# Fitting an antibody to a copper chaperone helix

Consider an aspartate on a helix, its negative charge set among a valine, an isoleucine and a leucine. That mixed surface was the site for an antibody Fv designed against a copper chaperone from Sinomicrobium, or possibly one domain of it. Nothing was measured in a lab: every structure and every outcome came from a prediction model.

The target: MKKEIPAIVEIFRTDITDPVRADICALVLSRHFPHAGIDFDLEDTDHILRIEDSDIDPEGIISVLKSMGITGDLL

The starting antibody: VH: QVQLQESGPGLVKPSQTLSLSCTVSGGPIIEDLVVWSWIRQYPGKGLEWIGYILNLEIIRYNPSLKSRITISQHTSENQFSLKLNSVTVADTAVYYCARAAYDGDDHGAFDIWGQGTMVTVSS VL: QSVLTQPPSASGSPGQSVTISCTGTSSEVGISDDVSWYQHHPGKAPKLIISERNKRPSGVPDRFSGSKSGNTASLTVSGLQAEDEAEYYCSSNGKKPAYVFGGGTKLTVL

Structure prediction before any mutation:
């Protein structure tokens, strides 16, 4: 059922270094992209944000990050 | 204006579960950019962050206490709670609930605190 | 280190200035703008006096100021008054735990 439309995964480098900002960011992203899977890997030196959805707007994600004072780069 | 008030027993025996509630008045407990935290102060020592809950969905605990902590939000009572299992004398402290509100690009500091409740763990 | 380091005590005479230091790692203090300071009078709730390194919430006198250099944040209390006698705590965001506090500084007004 979940695979009738192939999921896309996009990986972003971020400057988020702490879990509180990551949690707030994940909540805000989930409001803008309610079907997205959102995961952070803050132990990675690139402070990875992983987005999984059937369709992803990388500029939209970067714009939401910027509104939160977060720098994000599509990898 | 938002105010916080802790409630719960002041005395708990070793090995029991410490249960505290924090009542939020003057505003809703469900807010997207607000973390609701528990913080404690040891006698004669500094403050230790216990954990927070964000919008029913995201819960984080201090790793030093993680195996013993449960934090929950209770929307109908406009409260959030702390349970700490298997307490010892080392858990004797003043327990505070606190709010941190975020306004975009900052993490927010704890701008609203309860008055604190002293919890003594004694046999 | 997982705990921010503060001197255990500080003192000054009325009208003087006192600076309280808060030292951590680069990630806790050095590159972070999340340093905050709390004033705690015994028996009362802690009160936020500085947020985001150097911002004063409404109602906090302008004689309280914050700054940061390297891995050390500083709280300066100028024009010292008797009611400034309290414990002062710094805080910053960490990774584990998500929030770290200093051990506190007892400020005495002589």
């Amino acid at each position: 059922m979940k695979k009738e439309i192939p999921a896309i995964v996009e990986i972003f480098r971020t400057d988020i270094t702490d879990p509180v900002r990551a949690d707030i960011c994940a909540l805000v992203l989930s409001r803008h992209f309610p079907h997205a899977g959102i995961d952070f890997d803050l132990e990675d030196t690139d402070h990875i944000l992983r987005i999984e959805d059937s369709d992803i707007d990388p500029e939209g994600i970067i714009s939401v990050l910027k509104s939160m004072g977060i720098t994000g780069d599509l990898l | 204006q938002v105010q916080l008030q802790e409630s719960g027993p002041g005395l708990v025996k070793p090995s029991q579960t410490l249960s505290l509630s924090c009542t939020v008045s003057g505003g809703p407990i469900i807010e997207d950019l607000v973390v609701w935290s528990w913080i404690r102060q040891y006698p004669g020592k500094g403050l230790e962050w216990i954990g927070y809950i964000l919008n029913l969905e995201i819960i984080r605990y201090n790793p030093s206490l993680k195996s013993r902590i449960t934090i929950s939000q209770h929307t109908s009572e406009n409260q959030f709670s702390l349970k700490l299992n298997s307490v010892t004398v080392a858990d004797t402290a003043v327990y505070y609930c606190a709010r941190a509100a975020y306004d975009g690009d900052d993490h927010g500091a704890f701008d609203i605190w309860g008055q604190g409740t002293m919890v003594t763990v004694s046999s | 280190q997982s705990v921010l380091t503060q001197p255990p005590s500080a003192s000054g005479s009325p009208g003087q200035s006192v600076t309280i230091s808060c030292t951590g790692t680069s990630s806790e203090v050095g590159i972070s703008d999340d340093v905050s300071w709390y004033q705690h009078h015994p028996g009362k709730a802690p009160k936020l006096i500085i947020s985001e390194r150097n911002k004063r919430p409404s109602g906090v006198p302008d004689r309280f100021s914050g700054s940061k250099s390297g891995n050390t944040a500083s709280l300066t209390v100028s024009g010292l008054q008797a009611e400034d006698e309290a414990e002062y705590y710094c805080s910053s965001n960490g990774k584990k735990p998500a929030y770290v506090f200093g051990g506190g500084t007892k400020l005495t007004v002589l």

I mark the antibody's heavy and light chains H: and L:, numbered sequentially along each, and leave target residues unprefixed. Our aspartate was Asp23, with Val20, Ile24 and Leu27 around it, Arg21 and Arg31 on the same helix, and Asp18 in the preceding loop. Each mutant was built on, and compared with, the best design so far, which I call the template.

## H:p.Tyr52Asn and H:p.Tyr102Leu

With H:p.Tyr52Asn and H:p.Tyr102Leu together, predicted affinity went down. H:Tyr52, in CDR-H2, had rested against Val20 and hydrogen-bonded to Asp23, while H:Tyr102, in CDR-H3, had covered Val20 and Ile24. The mutant could not be placed reliably. Losing both rings probably left that hydrophobic surface poorly covered, though neither edit could be blamed alone.

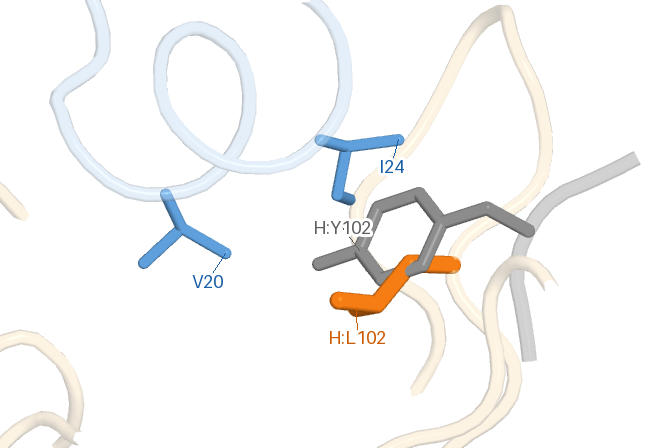
H:p.Tyr102Leu beside Val20 and Ile24, with the old side chain gray, the new one orange and target residues blue. In every panel, a dashed line is a polar contact in that particular model; the text goes by what most predictions agree on, which may be fewer bonds.

## L:p.Asn93His

Modelled next was L:p.Asn93His, and it appeared to enhance binding greatly. The CDR-L3 asparagine had touched and hydrogen-bonded to Asp18. Histidine did both and also reached Val20, so its ring may have suited this border between polar loop and hydrophobic helix. Elsewhere, H:Leu33 met Ile24 and H:Arg60 met Pro19, while H:Asp32 left Leu27. This mutant became the template.

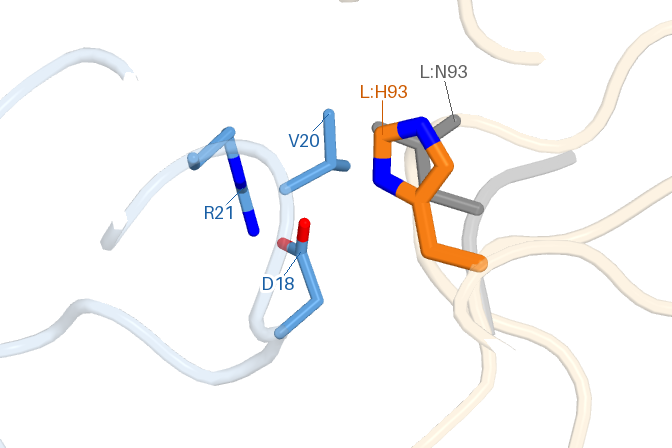
L:p.Asn93His with Asp18, Val20 and Arg21.

## H:p.Leu54Phe

In the prediction, H:p.Leu54Phe performed far worse than the template. The CDR-H2 leucine had nestled against Asp23, Ile24 and Leu27, and with phenylalanine the model found no dependable arrangement. Both side chains are hydrophobic, so I suspect shape: a broad, rigid ring is a poor copy of a branched leucine.

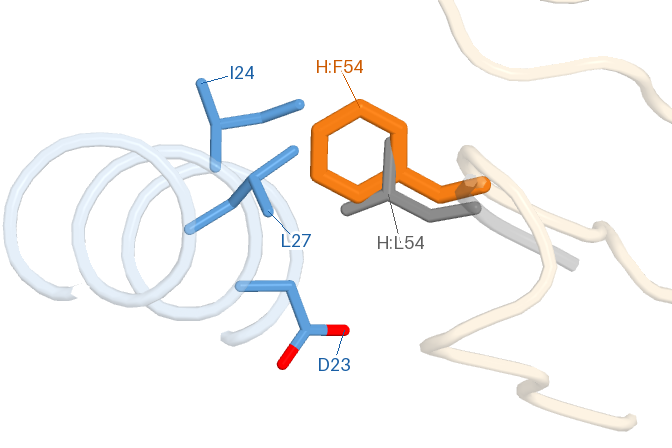
H:p.Leu54Phe with Asp23, Ile24 and Leu27.

## L:p.Tyr99Asp

The computed verdict on L:p.Tyr99Asp was that binding worsened sharply. This CDR-L3 tyrosine had lain against Val20, whereas the mutant's position was uncertain. Aspartate offers little nonpolar surface to a valine, and it probably brought an unwelcome negative charge toward Asp18 and Asp23.

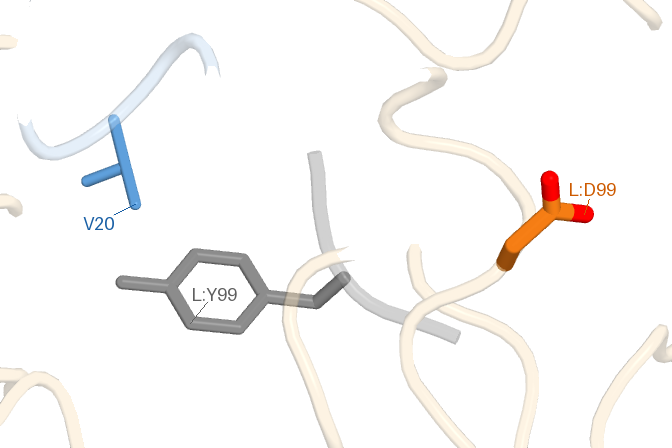
L:p.Tyr99Asp near Val20, with the mutant laid onto the earlier design's pose.

## H:p.Asp32Trp and H:p.Asn55Leu

For H:p.Asp32Trp with H:p.Asn55Leu, predicted affinity fell. In CDR-H1, the tryptophan spread across Leu27, Val28 and Arg31, but gave up the aspartate's salt bridge to Arg31. The CDR-H2 leucine touched Leu27, as asparagine had. Farther off, H:Leu33 lost Ile24, H:Arg60 lost Pro19, and L:His93 lost its hydrogen bond to Asp18. The added hydrophobic contact apparently did not cover those losses.

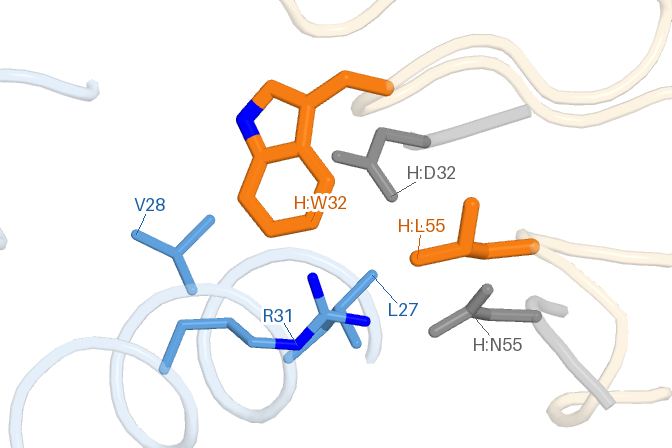
H:p.Asp32Trp and H:p.Asn55Leu with Leu27, Val28 and Arg31.

## H:p.Leu33Pro and H:p.Tyr52Val

The pairing of H:p.Leu33Pro and H:p.Tyr52Val appeared, in the model, to impair binding severely. Proline in CDR-H1 kept no lasting hold where leucine had met Ile24 and Val28. Valine only grazed Val20 and had no hydroxyl for Asp23. H:His107 picked up a hydrogen bond to Arg21, but contacts from H:Leu54 to Asp23, H:Asn55 to Leu27 and L:His93 to Val20 disappeared. Either shortened side chain could have loosened the fit.

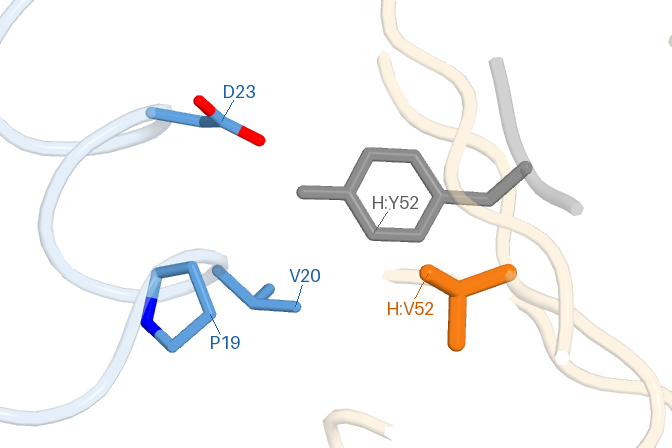
H:p.Tyr52Val with Pro19, Val20 and Asp23.

## H:p.Gly108Val

Against the target, H:p.Gly108Val was predicted to do far better than the template. Glycine in CDR-H3 had made no consistent contact, and valine now pressed against Val20, plausibly filling a gap with nonpolar surface.

The neighbours adjusted too. H:Tyr102 left Val20 and hydrogen-bonded to the backbone of Met68, H:Glu57 formed a salt bridge with Arg31, and H:Asp32 regained Leu27. H:Leu33 eased off Ile24, and L:His93 lost its hydrogen bond to Asp18, so that bond seemed dispensable. The edit was carried forward.

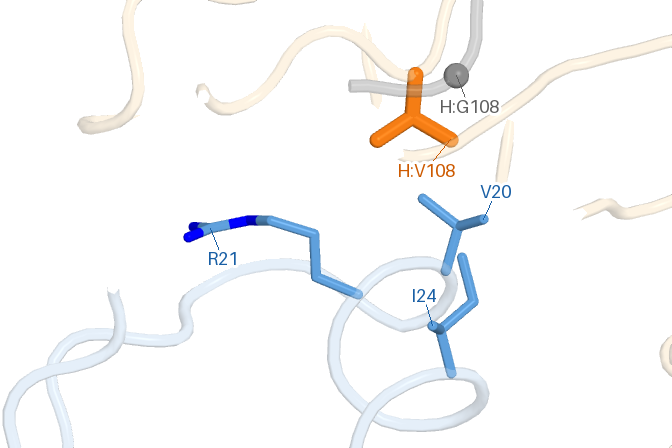
H:p.Gly108Val with Val20, Arg21 and Ile24.

## H:p.Tyr52Leu

With H:p.Tyr52Leu, the modelled verdict was much weaker binding. No trustworthy complex emerged to replace the one in which tyrosine touched Val20 and hydrogen-bonded to Asp23. Here position 52 changed alone, and hydrophobicity was evidently not enough. The ring, the hydroxyl or both seemed to matter.

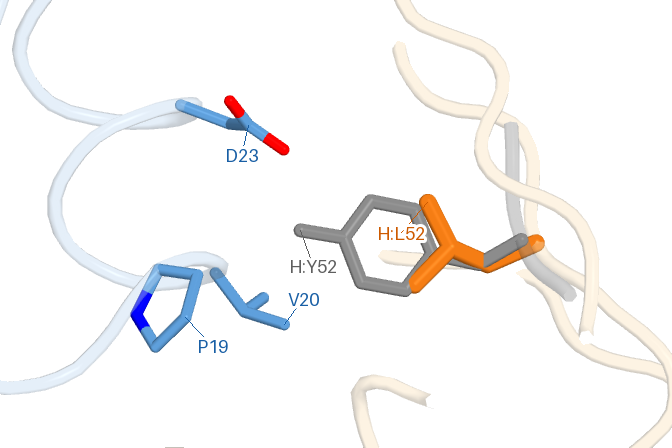
H:p.Tyr52Leu with Pro19, Val20 and Asp23.

## H:p.Leu54Asp

Predicted affinity for H:p.Leu54Asp dropped steeply. Leucine had sat against Asp23, Ile24 and Leu27, and the model could not settle on a placement for the mutant. A carboxylate there would face a like charge and hydrophobic side chains, with little to repay it for shedding water.

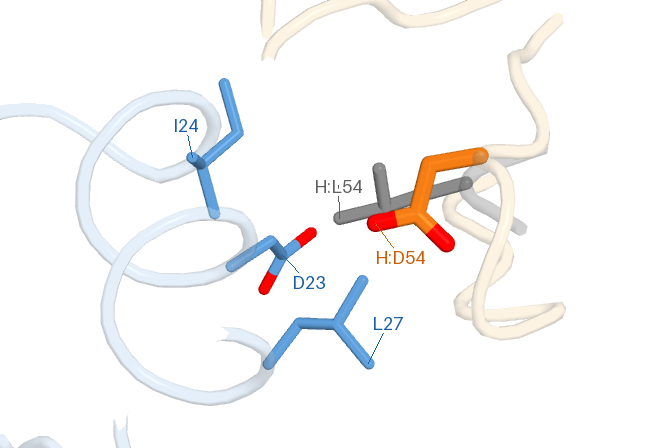
H:p.Leu54Asp near Asp23, Ile24 and Leu27, with the mutant laid onto the earlier design's pose.

## H:p.Leu54Phe with H:Val108 in place

Modelled on the newer template, H:p.Leu54Phe again appeared to impair binding badly. This time the ring visibly touched the same residues as leucine: Asp23, Ile24 and Leu27. However, the salt bridges from H:Glu57 to Arg31 and H:Asp106 to Arg21 were gone, as was H:Asp32's contact with Leu27. I infer that making room for the ring disturbed the wider interface.

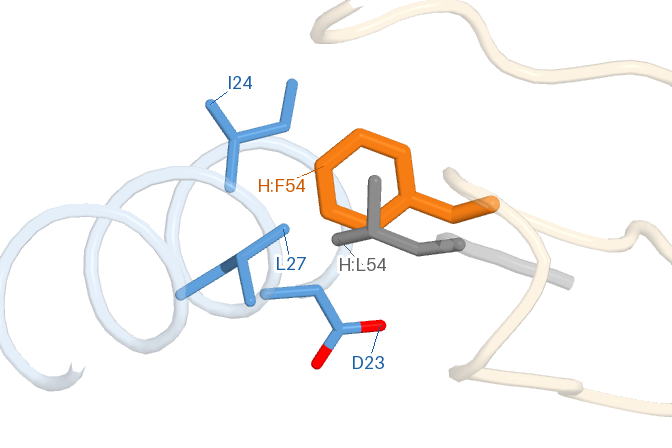
H:p.Leu54Phe with Asp23, Ile24 and Leu27.

## H:p.Leu33Tyr and H:p.Leu56Gly

The mutant combining H:p.Leu33Tyr and H:p.Leu56Gly outperformed the template in the prediction. Leucine at position 33 had by now only brushed Ile24 and Val28, and the longer tyrosine lay firmly against both. Position 56, in CDR-H2, had no steady contact before or after, while H:Asn55 drew back from Leu27. The ring was the visible explanation, but glycine may have helped by relaxing its loop. Both edits entered the template.

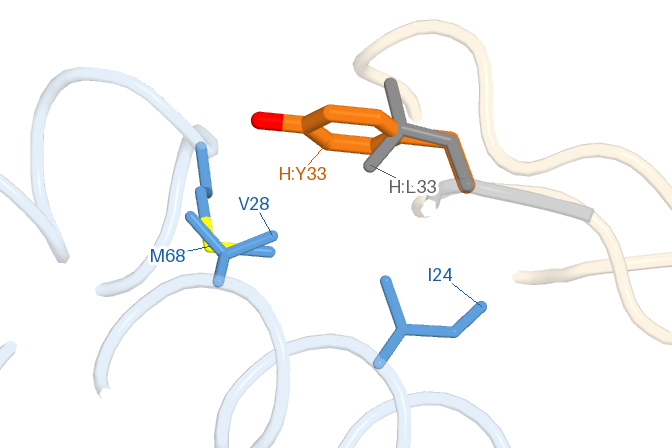
H:p.Leu33Tyr with Ile24, Val28 and Met68.

## H:p.Tyr33Pro and H:p.Asn55Pro

For H:p.Tyr33Pro with H:p.Asn55Pro, the computed verdict was that binding worsened. Proline at 33 kept Ile24 but not Val28, while proline at 55 firmed up a marginal contact with Leu27. H:Asp32 and H:Glu57 both lost Leu27, and H:Val35 lost Val20. Proline restricts the backbone, so either edit might have reshaped its loop.

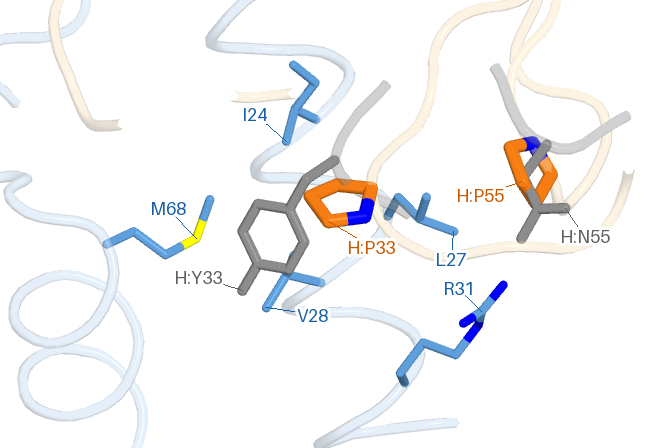
H:p.Tyr33Pro and H:p.Asn55Pro with Ile24, Leu27, Val28, Arg31 and Met68.

## H:p.Arg60Gly

With H:p.Arg60Gly, predicted affinity declined. The CDR-H2 arginine had leaned on Pro19 and formed a salt bridge with Asp23, and glycine did neither. H:Tyr33 gained Met68 and H:Asn55 regained Leu27, though H:Glu57 lost Leu27. Those shifts apparently could not replace a positive partner for our aspartate.

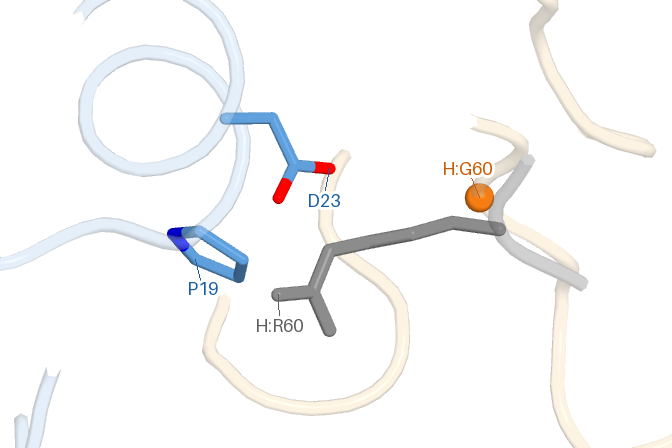
H:p.Arg60Gly with Pro19 and Asp23.

## H:p.Val108Leu

In the model, H:p.Val108Leu seemed to leave binding essentially unaffected. Leucine kept valine's contact with Val20 and extended to Arg21 and Ile24. Touching more residues brought no clear benefit, perhaps because valine already filled the space that mattered. The template kept valine.

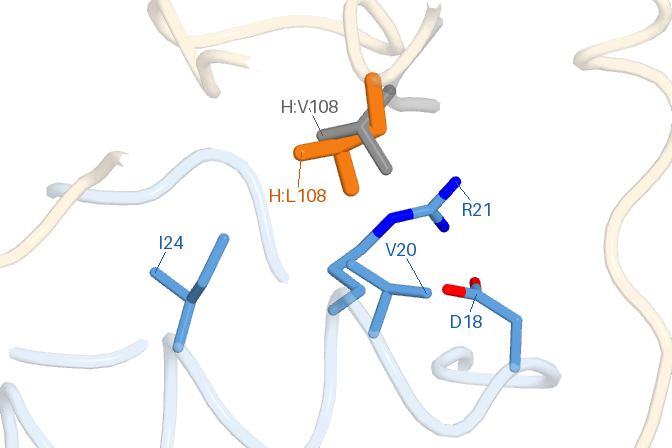
H:p.Val108Leu with Asp18, Val20, Arg21 and Ile24.

## H:p.Asp106Ser

The H:p.Asp106Ser mutant was predicted to perform on par with the template. The CDR-H3 aspartate had held Arg21 through a salt bridge and a backbone hydrogen bond, while serine simply rested against it. Meanwhile, H:Asp32 settled against Arg31, and the like charges of L:Asp34 and Asp18 were no longer close. Either these changes compensated or the bridge was worth little. Aspartate stayed.

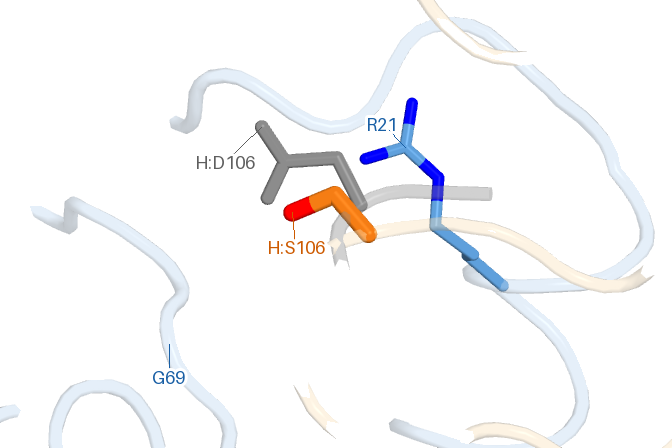
H:p.Asp106Ser with Arg21 and Gly69.

## H:p.Tyr52Thr and L:p.Tyr99Met

The modelled verdict on H:p.Tyr52Thr with L:p.Tyr99Met was a large loss of binding. Both tyrosines had bordered Val20, with H:Tyr52 also bonding to Asp23, and the mutant had no reliable placement. Threonine keeps a hydroxyl, but on a much shorter side chain, and methionine keeps hydrophobicity without a ring. Their separate costs remained unknown.

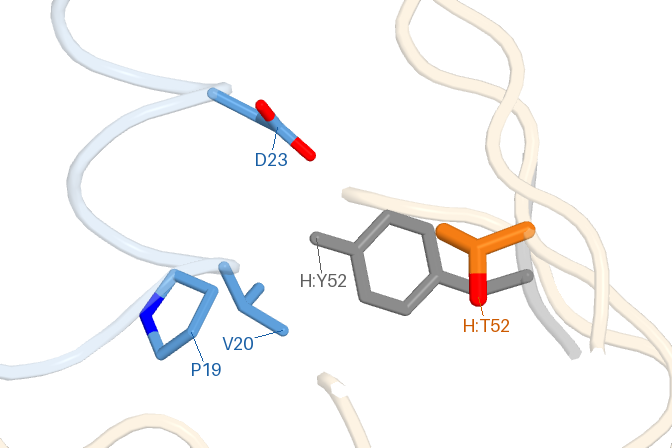
H:p.Tyr52Thr with Pro19, Val20 and Asp23.

## The resulting antibody

The best design carried L:p.Asn93His, H:p.Gly108Val, H:p.Leu33Tyr and H:p.Leu56Gly. It was predicted to bind far better than the start, with a confidently modelled interface.

Its sequence: VH: QVQLQESGPGLVKPSQTLSLSCTVSGGPIIEDYVVWSWIRQYPGKGLEWIGYILNGEIIRYNPSLKSRITISQHTSENQFSLKLNSVTVADTAVYYCARAAYDGDDHVAFDIWGQGTMVTVSS VL: QSVLTQPPSASGSPGQSVTISCTGTSSEVGISDDVSWYQHHPGKAPKLIISERNKRPSGVPDRFSGSKSGNTASLTVSGLQAEDEAEYYCSSHGKKPAYVFGGGTKLTVL

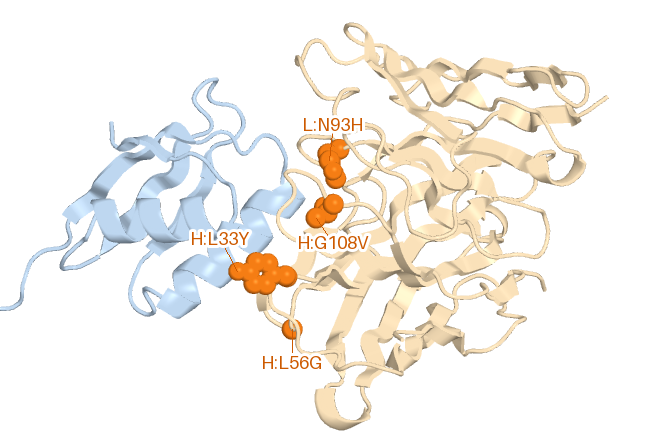
The whole final complex, with the target pale blue, the binder pale orange and side chains that differ from the start as orange spheres.

## What this target wanted

The predictions favored close hydrophobic cover for the helix. Around Val20, that meant H:Tyr52, L:Tyr99 and valine or leucine at H:108, with L:His93 beside Asp18. Across Ile24 and Leu27 it meant leucine at H:54. Tyrosine at H:33 covered Ile24 and Val28, although its gain came together with H:Gly56. H:Tyr102 linked Ile24 to Met68 but was never changed alone.

Asp23 appeared to want polar partners, namely the hydroxyl of H:Tyr52 and the positive charge of H:Arg60. Arg31 paired with H:Asp32 and H:Glu57, whose individual worth was not isolated, while the salt bridge from H:106 to Arg21 looked optional.

The predictions disfavored smaller replacements for H:Tyr52, phenylalanine or aspartate at H:54, aspartate at L:99 and glycine at H:60. Paired edits that put proline at H:33 or tryptophan at H:32 also fared worse. Overall, they favored filling the gaps beside the helix's hydrophobic side chains while keeping Asp23's partners in place.